Designing a nanobody against RecX

The target is the regulatory protein RecX: MAYKLTKKELETLGMRFAEVLLCRSSAIPEDLPELASRTDWKNAGKHERRRISADIAREARSILLRSGYPRETVEAVTRNLIT

The starting binder is a nanobody, numbered sequentially along its chain: QVQLVESGGGLVQPGGSLRLSCAASGSISFVLSAGWYRQAPGKQRELVAHINVFEITDYADSVKGRFTISRDNAKNTVYLQMNSLKPEDTAVYYCNEKRVSRAPGNPKELDLYDSWGQGTQVTVSS

Backbone model:
């Protein structure tokens, strides 16, 4: 399956979602121009959206861990991004 | 503690529509994922609809095309729009939400909740 996010786009979206998880932003994919406006996201089926979402969640997880949040908390929170 | 309150249930004729709402009382928190479940008398509770933070949705086969789950993050509320209702949709409907909030006074801690509402009755009968 085609996967279209560049590394920079993934890092940007991962940070934006880390901020949501920290309750610092109420933005979600439909409000994030880096994702919601993209033609490949708009046209993606459920399976592809789940794959893209998983990559974003993994990046957010990495950011939170590097920021010093406990692993158990980070994994519990980020698991709910994609299920 | 976070408590969820369902609303929007009631009595409706076959073919009618209802919109259920699930709102949190208390502290500000963010919905990571949400689901609507239903339980009819003498039956097991079943998942009806689920939505995650990316608004990726899943539905029971019996409600596909008739029910729509959605979320309004500004109001911190989750909805279930139920159209073309049938007598077999009669049940108590429960919302379940997984939510996160900041721990008071400690920015490195998060409170995680897996919460259930008390349920709202939906009755479809002529």
């Amino acid at each position: 399956m085609a996967y279209k996010l560049t590394k920079k786009e993934l890092e940007t979206l991962g940070m934006r979602f880390a901020e949501v998880l920290l309750c610092r932003s109420s933005a979600i994919p439909e409000d994030l121009p880096e994702l919601a406006s993209r033609t490949d996201w708009k046209n993606a089926g459920k399976h592809e959206r789940r794959r893209i979402s998983a990559d974003i969640a993994r990046e957010a997880r990495s950011i939170l861990l590097r920021s010093g949040y406990p692993r158990e908390t980070v994994e519990a929170v980020t698991r709910n991004l994609i299920t | 503690q976070v408590q969820l309150v369902e609303s929007g249930g009631g009595l409706v004729q076959p073919g009618g529509s209802l919109r259920l709402s699930c709102a949190a009382s208390g502290s500000i928190s963010f919905v990571l994922s949400a689901g609507w479940y239903r339980q009819a008398p003498g039956k097991q509770r079943e998942l009806v609809a689920h939505i995650n933070v990316f608004e990726i949705t899943d539905y029971a086969d019996s409600v596909k095309g008739r029910f729509t789950i959605s979320r309004d993050n500004a109001k911190n509320t989750v909805y279930l729009q139920m159209n073309s209702l049938k007598p077999e949709d009669t049940a108590v409907y429960y919302c379940n939400e997984k939510r996160v909030s900041r721990a008071p006074g400690n920015p490195k801690e998060l409170d995680l909740y897996d919460s259930w509402g008390q349920g709202t009755q939906v009755t479809v009968s002529s």

All structures and binding outcomes here are computed predictions, not measurements.

1. The first trial changes the binder's F to A at position 54 and L to I at position 110. The predicted result is a large setback. In the starting design, F54 in the CDR2 loop nestles among the target's F17, P29, W41, S53 and I56, while L110 in CDR3 rests on target T73 and V77. The variant cannot be placed reliably on the target. Losing the large ring is a plausible cause, but the two replacements are not tested separately.

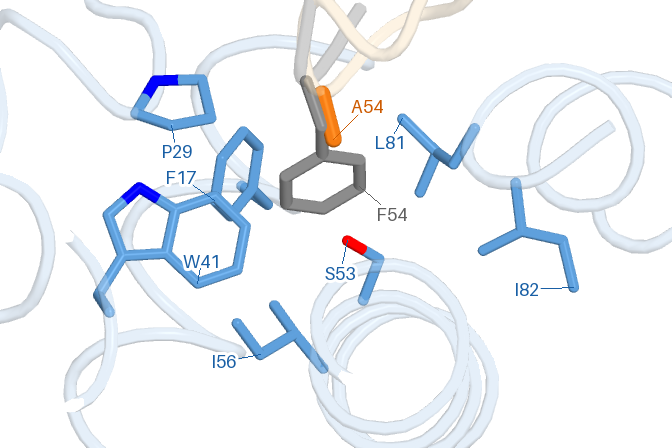
F to A at position 54, overlaid on the earlier pose, with the old side chain gray, the new one orange, and target residues including F17, P29 and W41 blue. In every panel, a dashed line is a polar contact in that particular model; the text follows the consensus of the predictions, so the two can differ.

2. Changing F to Y at position 54 and I to Q at position 56 is predicted to make the nanobody bind far worse. Binder I56 lies along the target's K46, R49 and R50, whose long side chains offer hydrocarbon surface below their charged tips. Both replacements bring polar groups to sites of nonpolar packing, which may be costly, though there is no trustworthy pose to inspect.

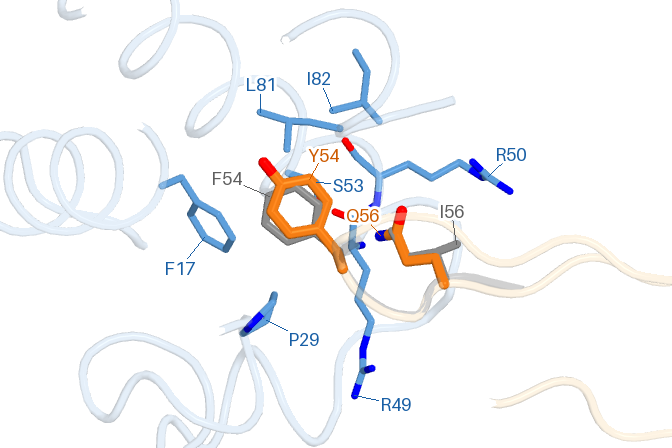
F to Y at position 54 and I to Q at position 56, overlaid on the earlier pose near target F17, P29, R49 and R50.

3. With V to F at position 53, the modelled binder appears to hold the target more tightly. V53 touches the target's F17 and L81. F53 keeps both, reaches target V20 and P29, and forms a backbone-to-backbone hydrogen bond with L81. Next door, binder N52 gains contact with target I82. The larger ring probably fills this hydrophobic patch more completely, and F53 is carried forward.

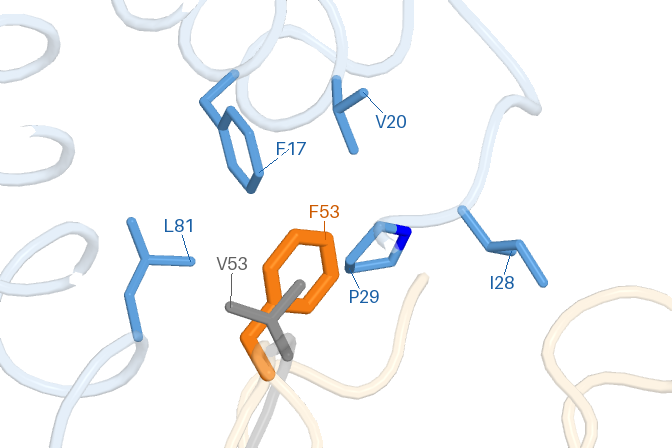
V to F at position 53, with target F17, V20, I28, P29 and L81.

4. With K to R at position 108 in place, the binder is predicted to match the best design so far. K108 leans on the target's Y69, whereas R108 makes a hydrogen bond to the backbone of target S67, and binder V100 picks up target V77. This looks like an even trade between long, positively charged side chains. K108 stays.

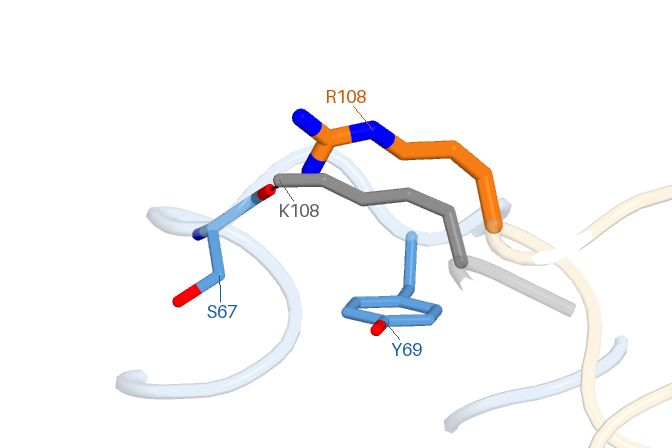
K to R at position 108, with target S67 and Y69.

5. The next variant has R to P at position 102, and its computed binding is likely on par with the best design so far. R102 donates a hydrogen bond to the backbone of target L22, but also sits near the positive charge of target R24. P102 instead rests against target C23, and binder K98 loses contact with target N80. Relief from charge repulsion may offset the lost interactions. The replacement is not adopted here.

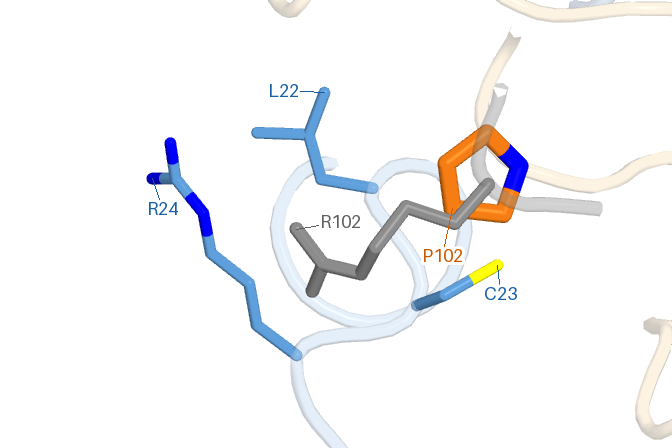
R to P at position 102, with target L22, C23 and R24.

6. The variant with S to G at position 33 and L to F at position 112 seems, in the prediction, to bind far less strongly than the best design so far. S33 only grazes the target's N80, while L112 sits against A76 and V77 on a target helix. No dependable pose emerges for the variant. The ring may be too bulky there, or glycine may loosen CDR1, and this trial cannot separate the two.

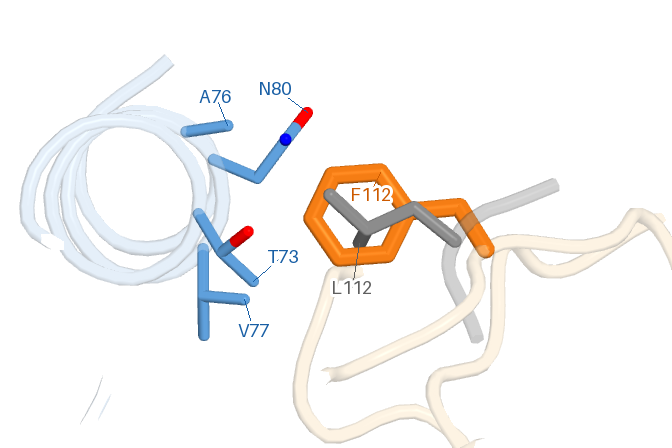
L to F at position 112, with target T73, A76, V77 and N80.

7. Replacing F with M at position 54 and K with N at position 98 is a predicted setback. In the best design so far, F54 is surrounded by the target's F17, L35, W41, S53, I56, L81 and I82. Of these, M54 keeps only W41 and S53, adding P29 and E30. N98 gives up the lysine's contact with target N80, and binder L32 moves from target V77 and N80 to L81. Either replacement could be responsible, since both sites lose contacts.

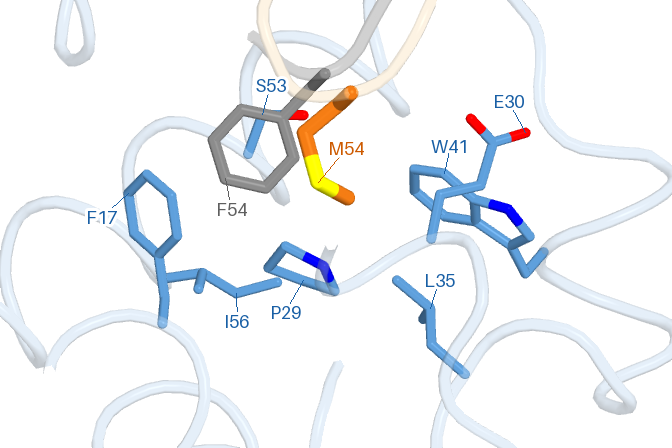
F to M at position 54, with target F17, P29, E30, L35, W41, S53 and I56.

8. Changing L to F at position 32 and L to V at position 112 is expected to make binding far worse. Both leucines lie on the same target helix, L32 against V77 and N80, and L112 against A76 and V77. The variant's placement is too uncertain to read new contacts. Larger and smaller residues at 112 have now both accompanied large losses, which suggests a need for leucine's shape, although each came with a second replacement.

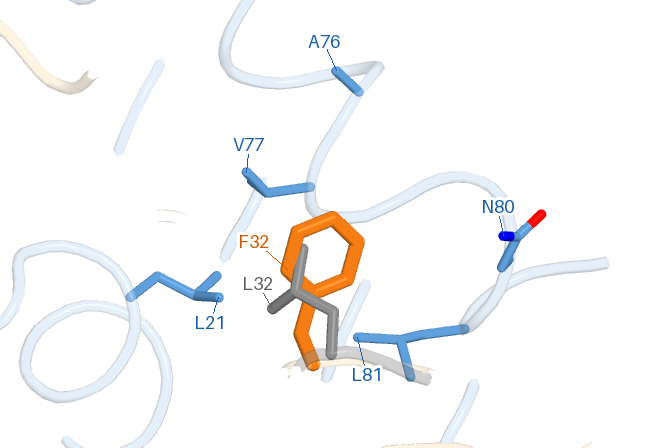
L to F at position 32, with target L21, A76, V77, N80 and L81.

9. With F to D at position 54 and D to V at position 58, the binder is predicted to hold the target far less tightly. The first replacement puts a charge where the ring occupied a largely hydrophobic pocket. The second removes the carboxylate that forms salt bridges with the target's K46 and R50. Either could plausibly explain why no convincing complex emerges.

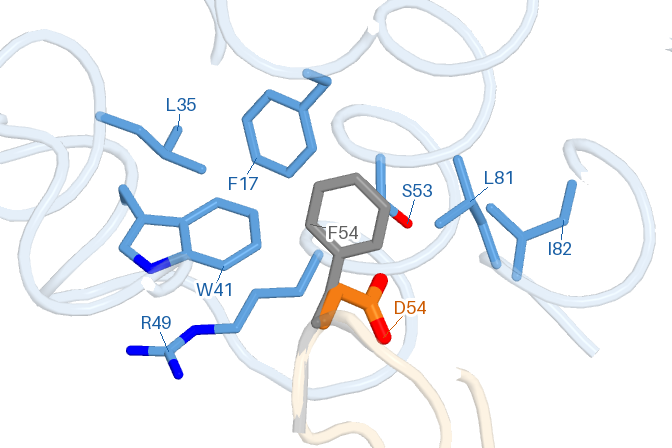
F to D at position 54, overlaid on the earlier pose among target residues including F17, L35, W41 and L81.

10. With F to S at position 30 and R to P at position 102 in place, the modelled binder appears to outbind the best design so far by a wide margin. F30 rests on the target's C23, whereas the small S30 tucks against target V20 and hydrogen bonds to its backbone. P102 gives up arginine's bond to target L22, removes the charge near R24, and joins binder I28 against C23. Binder F53 gains target L21, and F54 trades target L35 and W41 for A57. Because P102 alone is neutral in trial 5, S30 probably drives the gain, perhaps with help from the proline. Both are carried forward.

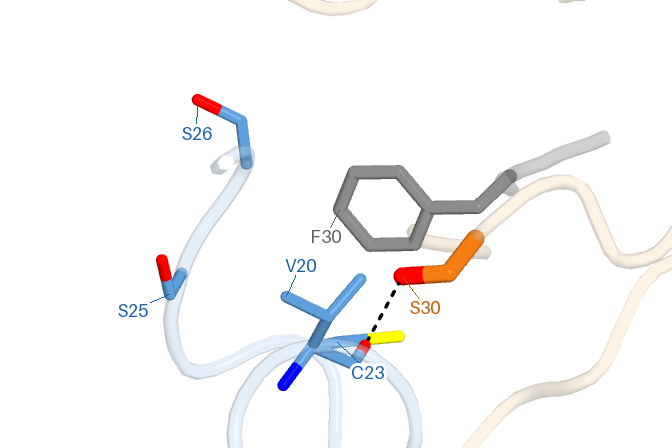
F to S at position 30, with target V20, C23, S25 and S26.

11. For S to G at position 29 and N to T at position 52, the computed outcome is likely looser binding than the best design so far. Both positions make only glancing contact before and after, 29 near the target's C23 and 52 near its L81. Their neighbours change more: binder I28 loses target C23, and F53 loses both target L21 and its backbone bond to L81. New contacts appear elsewhere, but one or both original residues may help position these neighbours.

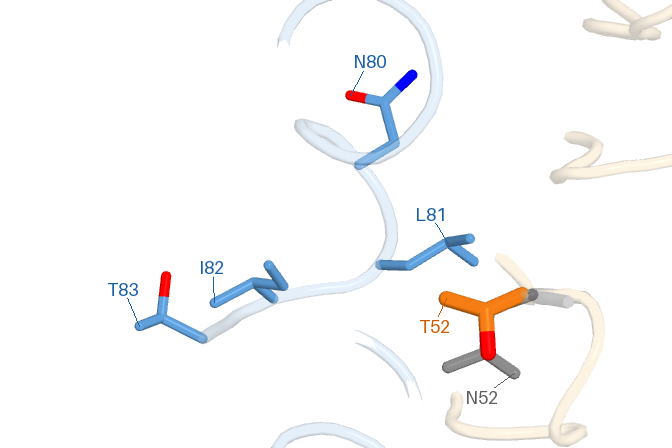
N to T at position 52, with target N80, L81, I82 and T83.

12. The variant with L to M at position 32 and S to T at position 101 is predicted to bind less strongly than the best design so far. M32 keeps the leucine's contacts with target V77 and N80 and adds L81. T101, like the serine, only brushes target C23. The contacts do not explain the decline, and touching more of the target is evidently no guarantee of improvement.

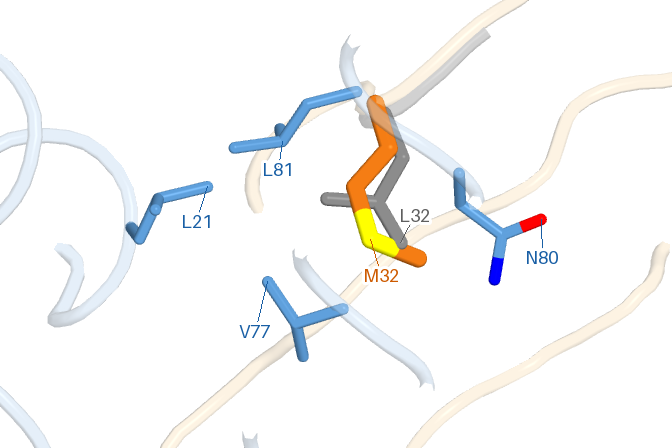
L to M at position 32, with target L21, V77, N80 and L81.

13. On its own, L to D at position 32 is a large setback in predicted binding. Where leucine sits against the target's V77 and N80, aspartate hardly reaches them, and the binder's pose shifts. Despite some new contacts, binder I28, S30 and F53 lose their packing with target C23, V20 and L21, respectively. A short, charged side chain probably cannot replace the nonpolar support that steadies this region.

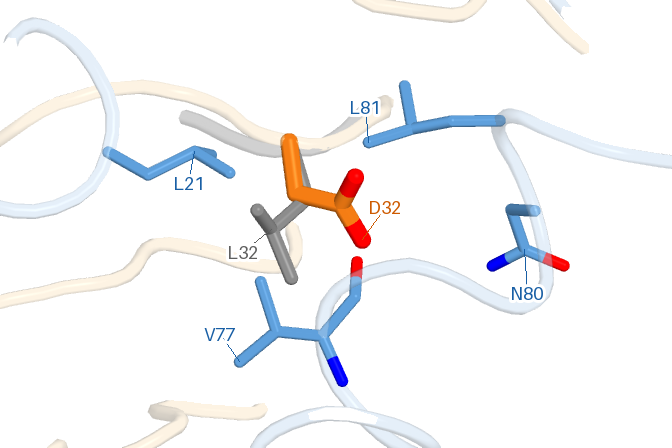
L to D at position 32, with target L21, V77, N80 and L81.

14. Changing I to M at position 56 and T to Y at position 57 makes the modelled nanobody bind worse. M56 lies along the target's K46, R49 and R50, just as isoleucine does. Y57, however, only skims K46, and the hydrogen bond from the T57 backbone to that residue is gone. Binder F53 also loses target L21, and E55 loses target I28. The bulky tyrosine may displace the loop, though methionine could contribute.

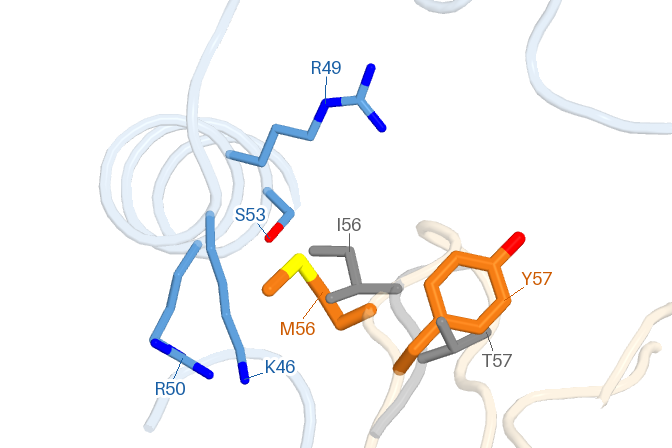
I to M at position 56 and T to Y at position 57, with target K46, R49, R50 and S53.

15. With S to K at position 101, the binder is predicted to grip the target far less tightly. Neither residue does more than brush the target's C23, so the direct contacts offer little explanation. Elsewhere, binder I28 loses C23 and F54 loses target A57, while other contacts form. Lysine's length or charge may unsettle CDR3, perhaps because target R24 is nearby, but that is a guess.

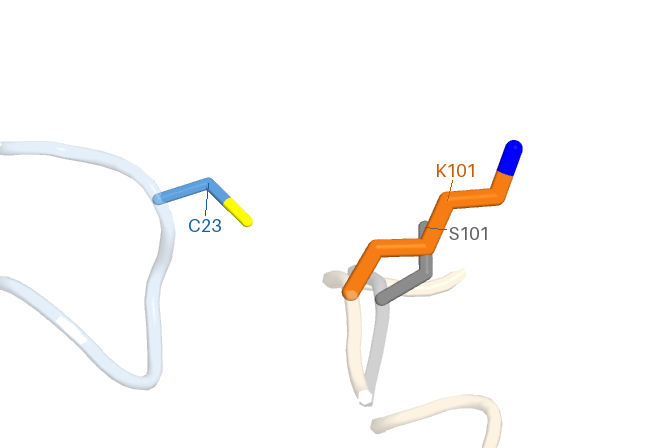
S to K at position 101, with target C23.

16. With T to W at position 57 and D to W at position 58 in place, the binder is expected to fall far short of the best design so far. The T57 backbone hydrogen bonds to the target's K46, and D58 forms a salt bridge with target R50. The variant has no reliable bound arrangement. The large rings may crowd this patch, and the negative charge that complements it is gone.

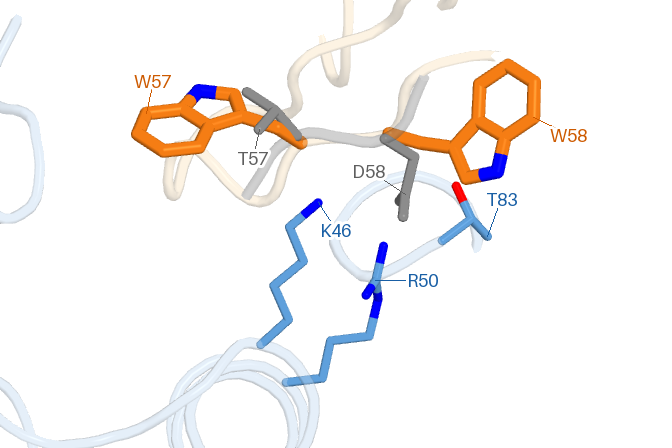
T to W at position 57 and D to W at position 58, overlaid on the earlier pose near target K46, R50 and T83.

The best design overall combines F to S at position 30, V to F at position 53 and R to P at position 102. It is predicted to bind far better than the start, with a confidently modelled interface.

Its sequence is: QVQLVESGGGLVQPGGSLRLSCAASGSISSVLSAGWYRQAPGKQRELVAHINFFEITDYADSVKGRFTISRDNAKNTVYLQMNSLKPEDTAVYYCNEKRVSPAPGNPKELDLYDSWGQGTQVTVSS

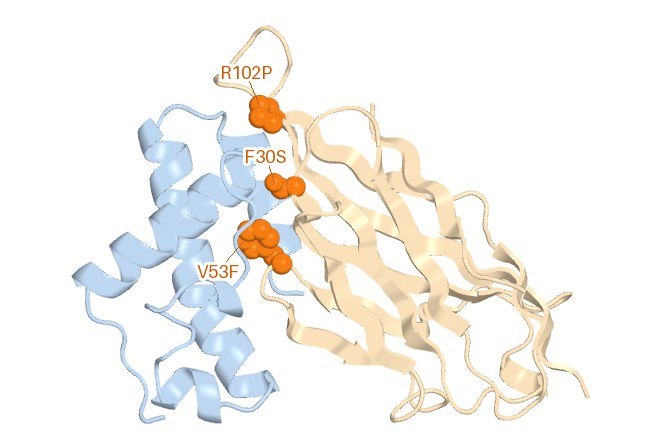
The whole final complex, with the target pale blue, the binder pale orange, and side chains that differ from the start as orange spheres.

Against RecX, the predictions favor an aromatic core in CDR2. Binder F53 covers the target's F17, V20, L21 and L81, and F54 fills the neighbouring pocket. Beside them, I56, the T57 backbone and a negative D58 suit the target's basic patch of K46, R49 and R50. In CDR1, the predictions favor a small hydrogen-bonding residue at position 30 to meet the backbone of target V20, accompanied here by P102 in CDR3. Leucines at binder positions 32, 110 and 112 supply nonpolar contact along the target helix bearing T73, V77 and N80, while position 108 accepts either K or R.

The clearest things to avoid are aspartate at 32 and lysine at 101, each of which sharply lowers predicted binding by itself. Replacing F54, I56, T57, D58 or L112 also looks unfavorable, although that evidence comes entirely from paired replacements.